The starting design is a 116-residue nanobody modelled against a HAD domain-containing protein from Kocuria. All structures and binding effects described here come from computation, and none has been measured.

Target sequence: MLTIACDIDGVLQPMDPLQTRHLSSLIKLPDVQHGTILTQHAADALREWQRVPGVRLLWHTTWRSPYTDDLTEALQMPAIDHFATDEQFLRPVPGFMWWKLAAVVHWLRHTATADDHLIWIDDDISDARENGEISDLVITDPRLHLISPSLELGLMPQDLGEIQQLIQLLA

Starting nanobody: QVQLVESGGGLVRTGGSLRLSCAASGSTLRLFSIKWYRQAPGLQREWIATIKRNGKTYYASSVEGRFTGSRENEETVYLYLNNLEPEDTAVYYCEVDPFNGPLTYWGQGTQVTVSS

In silico complex, binder last:
Amino acid sequence: MLTIACDIDGVLQPMDPLQTRHLSSLIKLPDVQHGTILTQHAADALREWQRVPGVRLLWHTTWRSPYTDDLTEALQMPAIDHFATDEQFLRPVPGFMWWKLAAVVHWLRHTATADDHLIWIDDDISDARENGEISDLVITDPRLHLISPSLELGLMPQDLGEIQQLIQLLA
Amino acid sequence: QVQLVESGGGLVRTGGSLRLSCAASGSTLRLFSIKWYRQAPGLQREWIATIKRNGKTYYASSVEGRFTGSRENEETVYLYLNNLEPEDTAVYYCEVDPFNGPLTYWGQGTQVTVSS
């Protein structure tokens, strides 16, 4: 089973969308979360991933329900479930400063089999790695595939190509 | 629930400078990434800067080189606005995304007005 755990801010929603206009048109959603702007190419990729047999597409974002449902409704997509439970989001895990990482490590230790794979897409991954906040054991786990877009730009064609190659290899 | 308070706005002339502050009531900001946004009348909010908890900073192209984010203590995050232009006139907001805990928060904002 290939799982994609996808953030929204800095991934689907570039924080500086004017920098992205030469690469992708923009989708403006003024009534979602006080104004949400996505790149078209990231939204198209999200729709494609949801339809791939053997891929489980999940949110891994602070948006949570119902705000993630507002987004999929506006995009005219089926609802997307969450990678982490509300308990994992709300309750600190001793030894972890980042609830998203705690949920990924829990999945690696207690949920995933050797044949399961996770693509984790989050702009914060690069900084967490640089700070030594993600252990080498987690980083080198062959089941885990990290994609860290630039928060300004979100998912770029290079990121999308890497994800597509992983889907073709592992789905 | 954490309440954010922005301060330091005001009226300045073109080319002037201001220092904005973001502080949390009853808490520190040491463990949070701080995002700065602004909103001019009739426009959507514009992201302008992120100050990560590790001190790394990111800026929108519209303000890069003029604005500087800083963590000078554990309680307050600053945004230094330099070489201000009339187009920088807006209400400025800070937002936290708690790295471990509940939803993002933002405050009421602080007005910056730049006269020609």

Residues are numbered sequentially along each chain, without an antibody numbering scheme. The nanobody's CDR2 loop faces an acidic patch, where Lys52 forms salt bridges with target Asp123, Asp124 and Asp127, Arg53 with target Glu133, and Lys56 with target Asp127 and Glu130. In the same loop, Asn54 hydrogen-bonds to target Asn131, while Tyr58 hydrogen-bonds to target Asp127 and lies against Leu151 and Glu152.

The binder's framework residues Tyr37, Trp47 and Ser61 gather around target Met15 and Asp16. From CDR1, Leu31 meets target Met97, and from CDR3, Phe99 and Asn100 rest on target Trp98 and Pro92 respectively. Each round mutates the best binder so far, called the reference, and is judged against it.

The short version for round 1, Tyr58→Val/Tyr59→Gln/Gly101→Leu: likely worse binding. Valine has neither tyrosine's hydroxyl nor its reach, so it loses target Asp127 and Leu151 and only grazes Glu152. Binder Trp47, Lys52 and Asn54 also give up contacts, and neither of the other new side chains finds a stable partner. The missing ring at 58 is a plausible cause, though it is not tested alone.

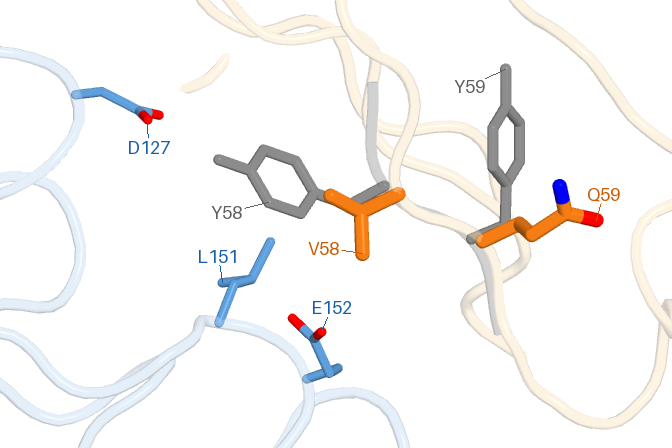
Tyr58→Val/Tyr59→Gln, with old side chains in gray, new ones in orange, and target Asp127, Leu151 and Glu152 in blue. These views use one predicted model apiece and draw its polar contacts as dashes; some don't hold up in repeat predictions, and the text doesn't count them.

With Phe99→Leu/Asn100→Ser/Leu103→Glu in round 2, the binder likely ranks below the reference. The smaller residues at 99 and 100 leave target Trp98 and Pro92 and merely brush Leu90, while binder Glu103 hardly engages. Gains elsewhere, including a salt bridge from binder Lys35 to target Asp9, apparently do not repay the lost packing.

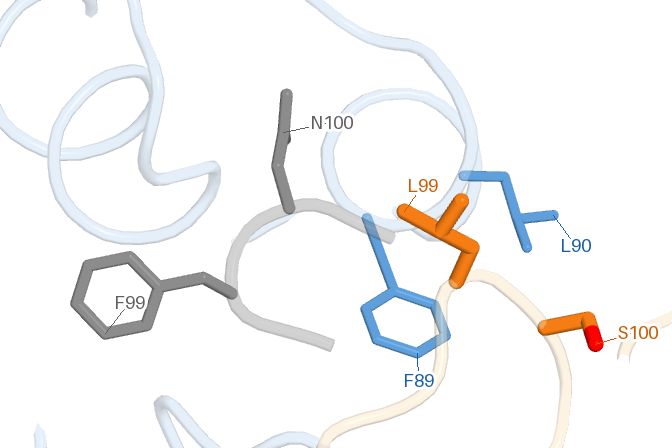
Phe99→Leu/Asn100→Ser near target Phe89 and Leu90, with the old binder laid onto the new pose.

Per the model, round 3's Asn54→Gln/Tyr58→Val/Asp97→Ser probably lowers affinity. The longer glutamine still touches target Asn131 but no longer hydrogen-bonds to it, valine again loses target Asp127 and Leu151, and serine drops a faint contact with target Thr62. Hydrogen bonds depend on distance and angle, so keeping an amide does not guarantee keeping its bond.

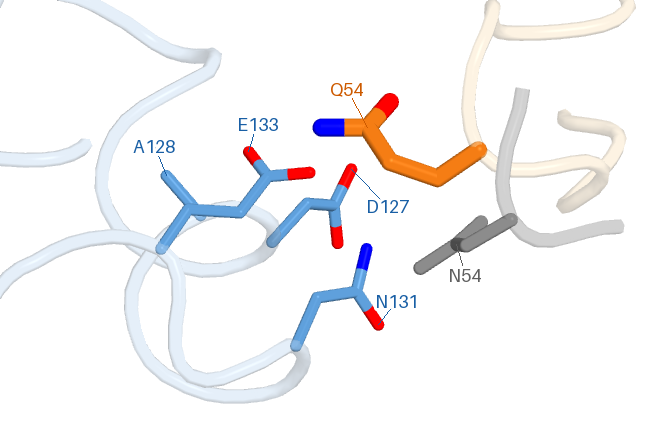
Asn54→Gln beside target Asp127, Ala128, Asn131 and Glu133.

Once Arg53→Ile/Phe99→Lys is introduced in round 4, the binder is predicted to hold the target more loosely. Uncharged isoleucine cannot keep arginine's salt bridge to target Glu133. The new lysine picks up that glutamate and stays against target Trp98, but this exchange seems not to make up for the original arginine and aromatic ring.

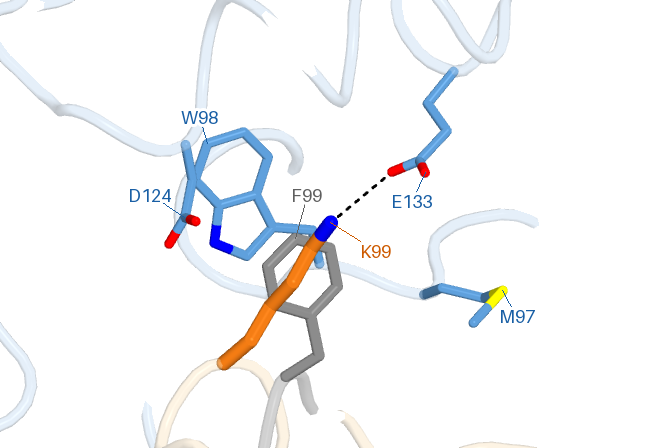
Phe99→Lys among target Met97, Trp98, Asp124 and Glu133.

In round 5, the modelled grip of the Tyr58→Val/Gly101→Asp variant loosens. Valine retains only target Glu152, and the aspartate finds no partner where glycine skimmed target Phe89. As in rounds 1 and 3, binder Lys52 loses its bridge to target Asp124, suggesting that the tyrosine also helps position its neighbors.

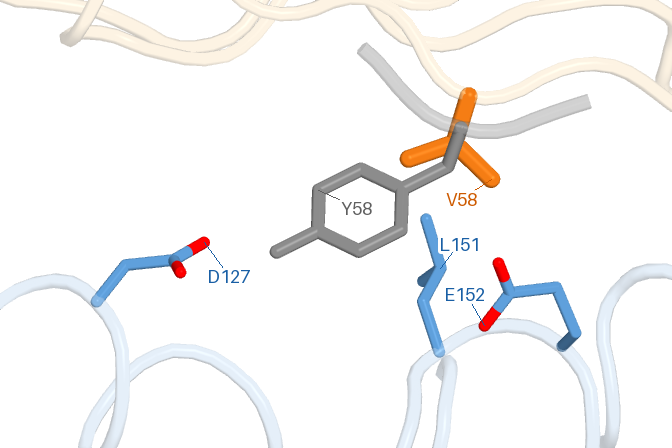
Tyr58→Val with target Asp127, Leu151 and Glu152.

Scoring Arg53→Ile/Pro98→Ser in round 6 suggests poorer predicted binding. The bridge to target Glu133 disappears, and binder Asn54 parts from target Asn131. Serine makes only glancing contact with target Thr62 and Phe89, and removing proline's rigid ring may also leave CDR3 less well shaped.

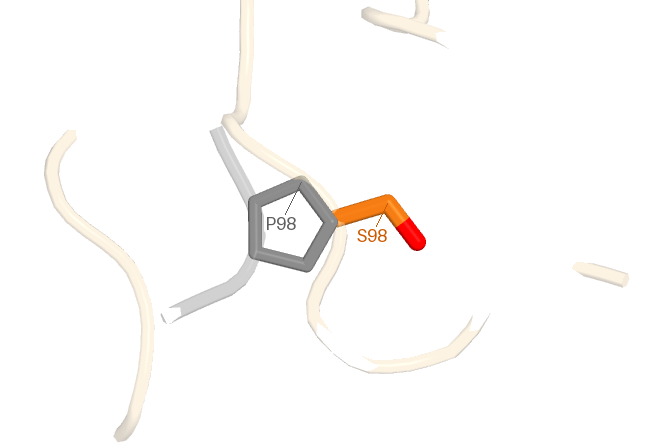
Pro98→Ser, with the old binder laid onto the new pose and no target residue near enough to draw.

The short version for round 7, Lys52→Glu/Asn100→Ser: likely much worse binding. The variant cannot be placed reliably on the target, so there are no new contacts to interpret. Chemistry points to the charge reversal, which would put a carboxylate against target Asp123, Asp124 and Asp127, although the serine may contribute.

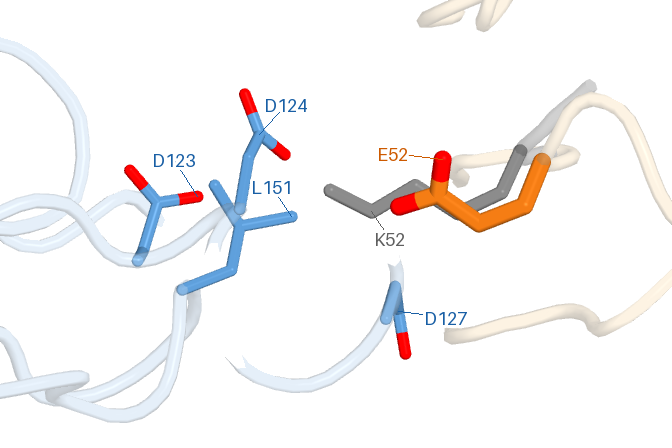
Lys52→Glu with target Asp123, Asp124, Asp127 and Leu151.

With Tyr58→Gly/Asp97→Ala/Asn100→Lys in round 8, the binder likely ranks far below the reference. Glycine gives up tyrosine's bond to target Asp127 and nearly all its packing, the lysine leaves target Pro92, and binder Asn54 loses its hydrogen bond. Alanine does settle against target Thr62, but that appears a small return for weakening both loops.

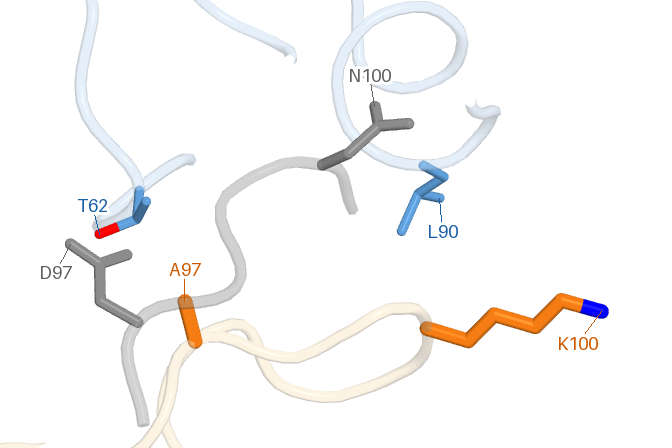
Asp97→Ala/Asn100→Lys near target Thr62 and Leu90, with the old binder laid onto the new pose.

Per the model, round 9's Thr50→Arg/Tyr58→Lys probably reduces affinity. Where threonine only grazed target Leu151, arginine bridges to target Asp123, Asp124 and Asp127, and the lysine trades tyrosine's contacts for a bridge to target Glu152. Meanwhile binder Lys52 loses target Asp124, and binder Lys56 loses target Asp127. The arginine may simply be competing for acids that already have partners.

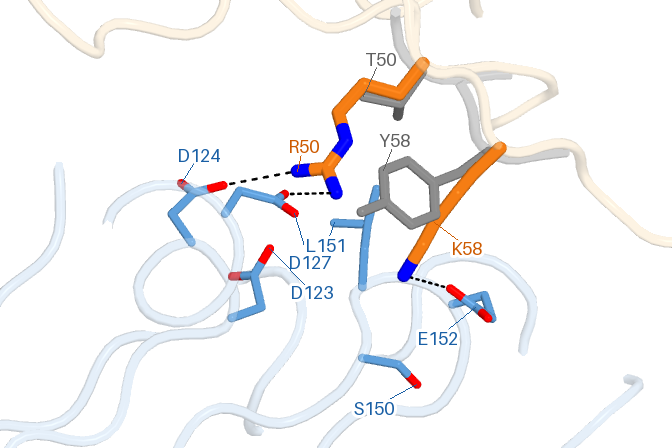
Thr50→Arg/Tyr58→Lys facing target Asp123, Asp124, Asp127, Ser150, Leu151 and Glu152.

Once Phe99→Val/Asn100→Glu is in place in round 10, the binder is expected to bind more loosely. Valine gains a backbone hydrogen bond with target Trp99 but loses the ring's contact with Trp98, and the glutamate leaves target Pro92 to brush Met97. As in round 2, lost packing on this largely nonpolar surface is a reasonable explanation.

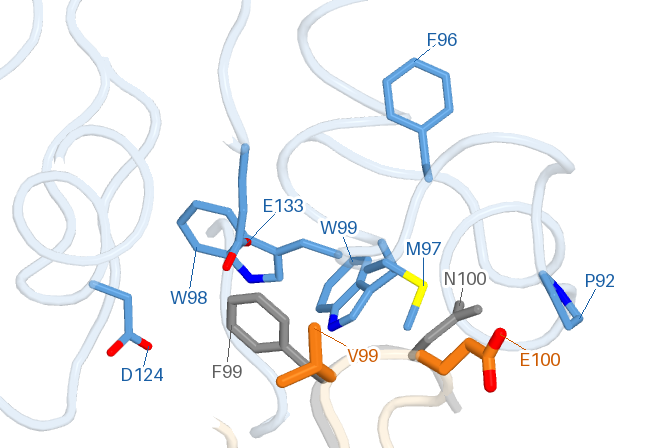
Phe99→Val/Asn100→Glu with target residues including Pro92, Phe96, Met97, Trp98 and Trp99.

In round 11, the predicted grip of the Thr57→Val/Asp97→Glu variant tightens greatly, and it becomes the reference. Glutamate, one carbon longer than aspartate, turns a marginal touch on target Thr62 into firm packing. Binder Phe99 adds target Phe96 and Glu133, and binder Gln44 meets target Gly35, though binder Leu31 leaves target Met97.

Position 57 has no stable target contact before or after. The longer acid may reseat CDR3, and valine, which suits β-strands, may steady the stretch that carries binder Tyr58. Neither is tested alone, so the gain belongs to the pair.

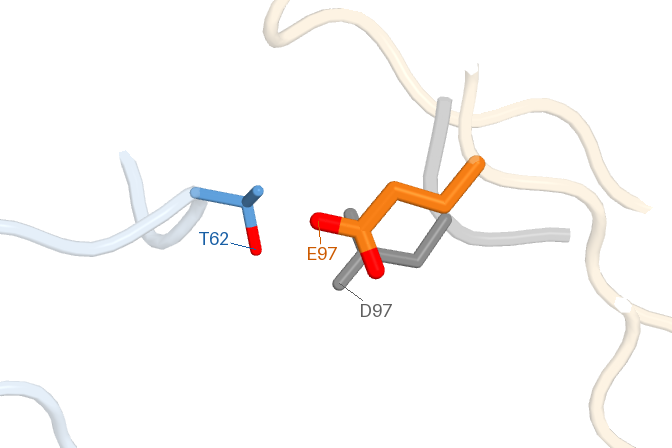
Asp97→Glu beside target Thr62.

Scoring Ser33→Thr/Phe99→Lys/Gly101→Ala in round 12 suggests better predicted binding, and these mutations join the reference. Where glycine only skimmed the surface, alanine sits against target Pro92 and hydrogen-bonds through its backbone to target Trp99. Binder Asn100 also gains target Pro92, and binder Pro102 exchanges target Phe89 for Arg64 and Leu90. Alanine's methyl group may both fill a small space and restrain the loop.

The lysine keeps target Met97, Trp98 and a backbone bond with Trp99, but releases Phe96 and Glu133. The threonine makes no lasting contact, and binder Glu97 no longer packs against target Thr62. Phe99→Lys was also part of round 4's loss, so its own contribution remains unclear.

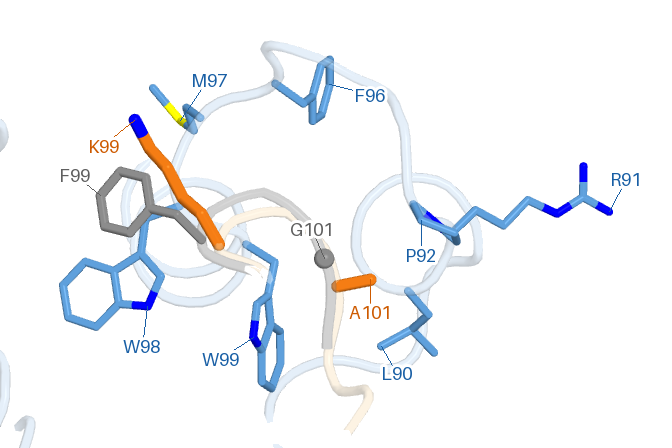
Phe99→Lys/Gly101→Ala with target residues including Leu90, Pro92, Phe96, Met97, Trp98 and Trp99.

The short version for round 13, Asn54→Ser/Tyr58→Val: likely no change, so the reference stands. Valine again loses target Asp127 and Leu151, but serine now hydrogen-bonds to that aspartate in place of target Asn131, and binder Thr50 covers the leucine. This compensation, or the remodelled CDR3, may explain why valine is tolerated here after appearing in earlier losses.

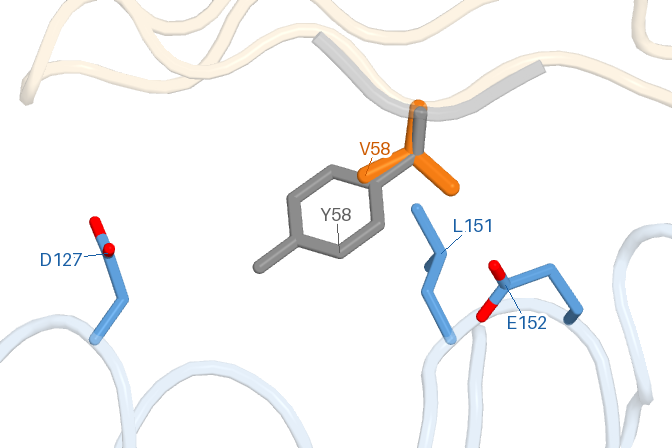
Tyr58→Val near target Asp127, Leu151 and Glu152.

With Leu31→Ala/Asn100→Phe in round 14, the binder likely ranks alongside the reference, which is kept. The leucine has no stable contact left to lose. Phenylalanine spreads across target Pro92, Val93, Pro94 and Phe96 but forfeits asparagine's bond to the Val93 backbone, and binder Lys99 lifts off target Met97 and Trp98. The gains and losses seem to cancel.

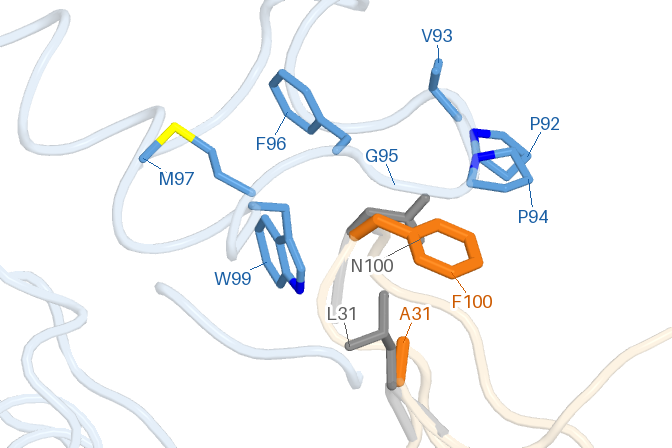
Leu31→Ala/Asn100→Phe with target Pro92 through Met97 and Trp99.

Per the model, round 15's Arg53→Gly/Asn54→Arg probably leaves affinity about the same, and it is not carried forward. Glycine drops the bridge to target Glu133, but the arginine next door restores it while still touching target Asn131. Set beside round 6, this suggests that CDR2 benefits from pairing with that glutamate and can do so from either position.

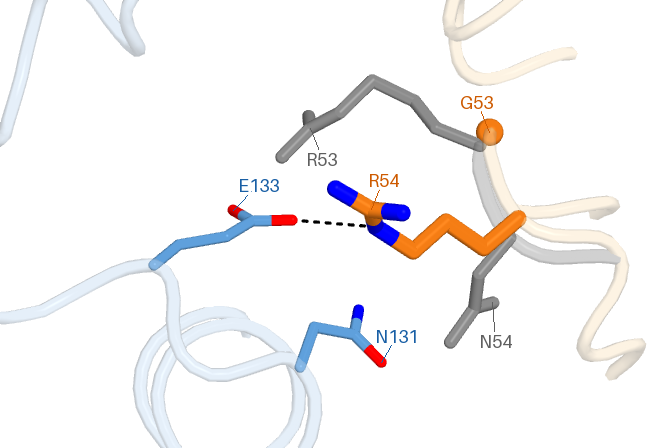
Arg53→Gly/Asn54→Arg beside target Asn131 and Glu133.

Once Tyr58→Phe/Leu103→Val is made in round 16, the binder is predicted to bind less tightly. Phenylalanine keeps target Leu151 but, lacking the hydroxyl, loses Asp127, and the shorter valine no longer reaches target Pro92. Either loss could matter, and renewed contact between binder Glu97 and target Thr62 does not rescue the variant.

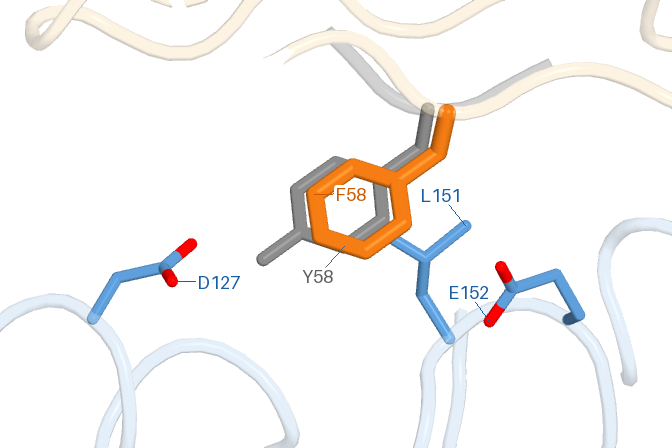
Tyr58→Phe with target Asp127, Leu151 and Glu152.

In round 17, the computed grip of the Tyr58→Trp/Ala101→Val/Pro102→Leu variant loosens sharply. The larger CDR3 residues find new partners, valine reaching target Leu90 and Arg91, and leucine target Thr62, Asp86 and Phe89. Yet position 101 loses its backbone bond to target Trp99, the new tryptophan makes no bond to target Asp127, and binder Asn54 leaves target Asn131. Added bulk may push the loops out of register even as they touch more surface.

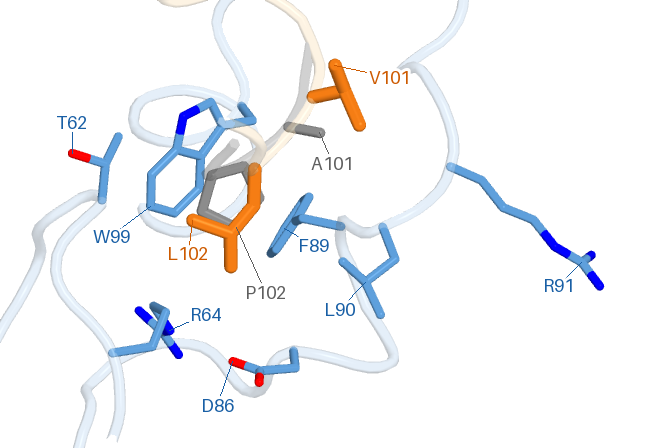
Ala101→Val/Pro102→Leu among target Thr62, Arg64, Asp86, Phe89, Leu90, Arg91 and Trp99.

Scoring Arg53→Lys/Asn100→Ser/Ala101→Gly in round 18 suggests far poorer predicted binding. Lysine preserves the bridge to target Glu133, so suspicion falls on CDR3. There, positions 100 and 101 lose target Pro92, Val93, Phe96 and Trp99, with serine moving to target Leu90, and binder Lys99 and Pro102 also shed contacts. Binder Glu97 ends up near target Asp124, where the like charges probably repel.

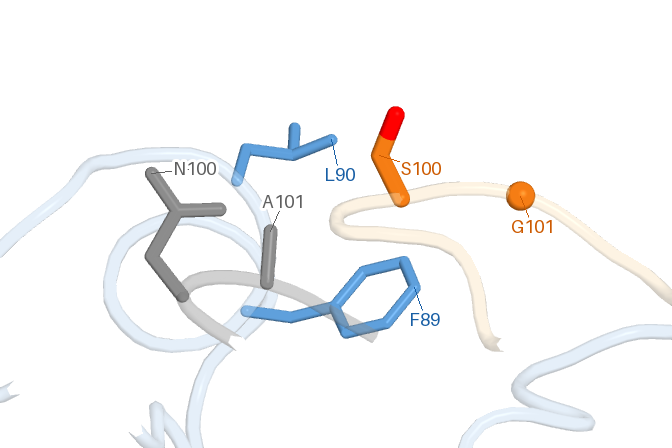
Asn100→Ser/Ala101→Gly near target Phe89 and Leu90, with the old binder laid onto the new pose.

The best design overall is the reference from round 12, carrying Ser33→Thr/Thr57→Val/Asp97→Glu/Phe99→Lys/Gly101→Ala. It is predicted to bind far better than the start, and its interface is modelled with confidence.

Final nanobody: QVQLVESGGGLVRTGGSLRLSCAASGSTLRLFTIKWYRQAPGLQREWIATIKRNGKVYYASSVEGRFTGSRENEETVYLYLNNLEPEDTAVYYCEVEPKNAPLTYWGQGTQVTVSS

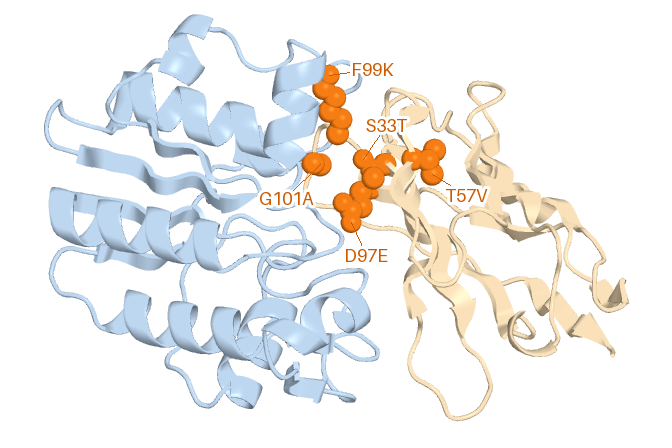
The whole final complex, with the target in pale blue, the binder in pale orange and side chains that differ from the start as orange spheres.

Against this target, the predictions favor a positively charged CDR2 facing the acidic patch: lysines at 52 and 56, and an arginine at 53 or 54 for target Glu133. Tyrosine is the safest choice at 58, offering a ring for target Leu151 and a hydroxyl for Asp127, and asparagine at 54 suits target Asn131. Binder Tyr37, Trp47 and Ser61 support the interface around target Met15 and Asp16, and binder Lys35 pairs with target Asp9, though these binder residues, like Lys56, are never varied.

In CDR3, the predictions favor a close fit to the target's stretch from Leu90 to Trp99. On the binder, that means Glu97, which arrives together with Val57, then a long or aromatic side chain at 99 for target Trp98, and asparagine or phenylalanine at 100 for target Pro92 and Phe96. Alanine at 101, proline at 102 and leucine at 103 complete the fit.

The predictions disfavor an acid at 52, crowding more positive charge onto already paired aspartates, leaving target Glu133 unpartnered, shrinking 100 and 101 together, and enlarging 101 and 102. Because every round combines mutations, each of these preferences is an inference about a position in the company of others.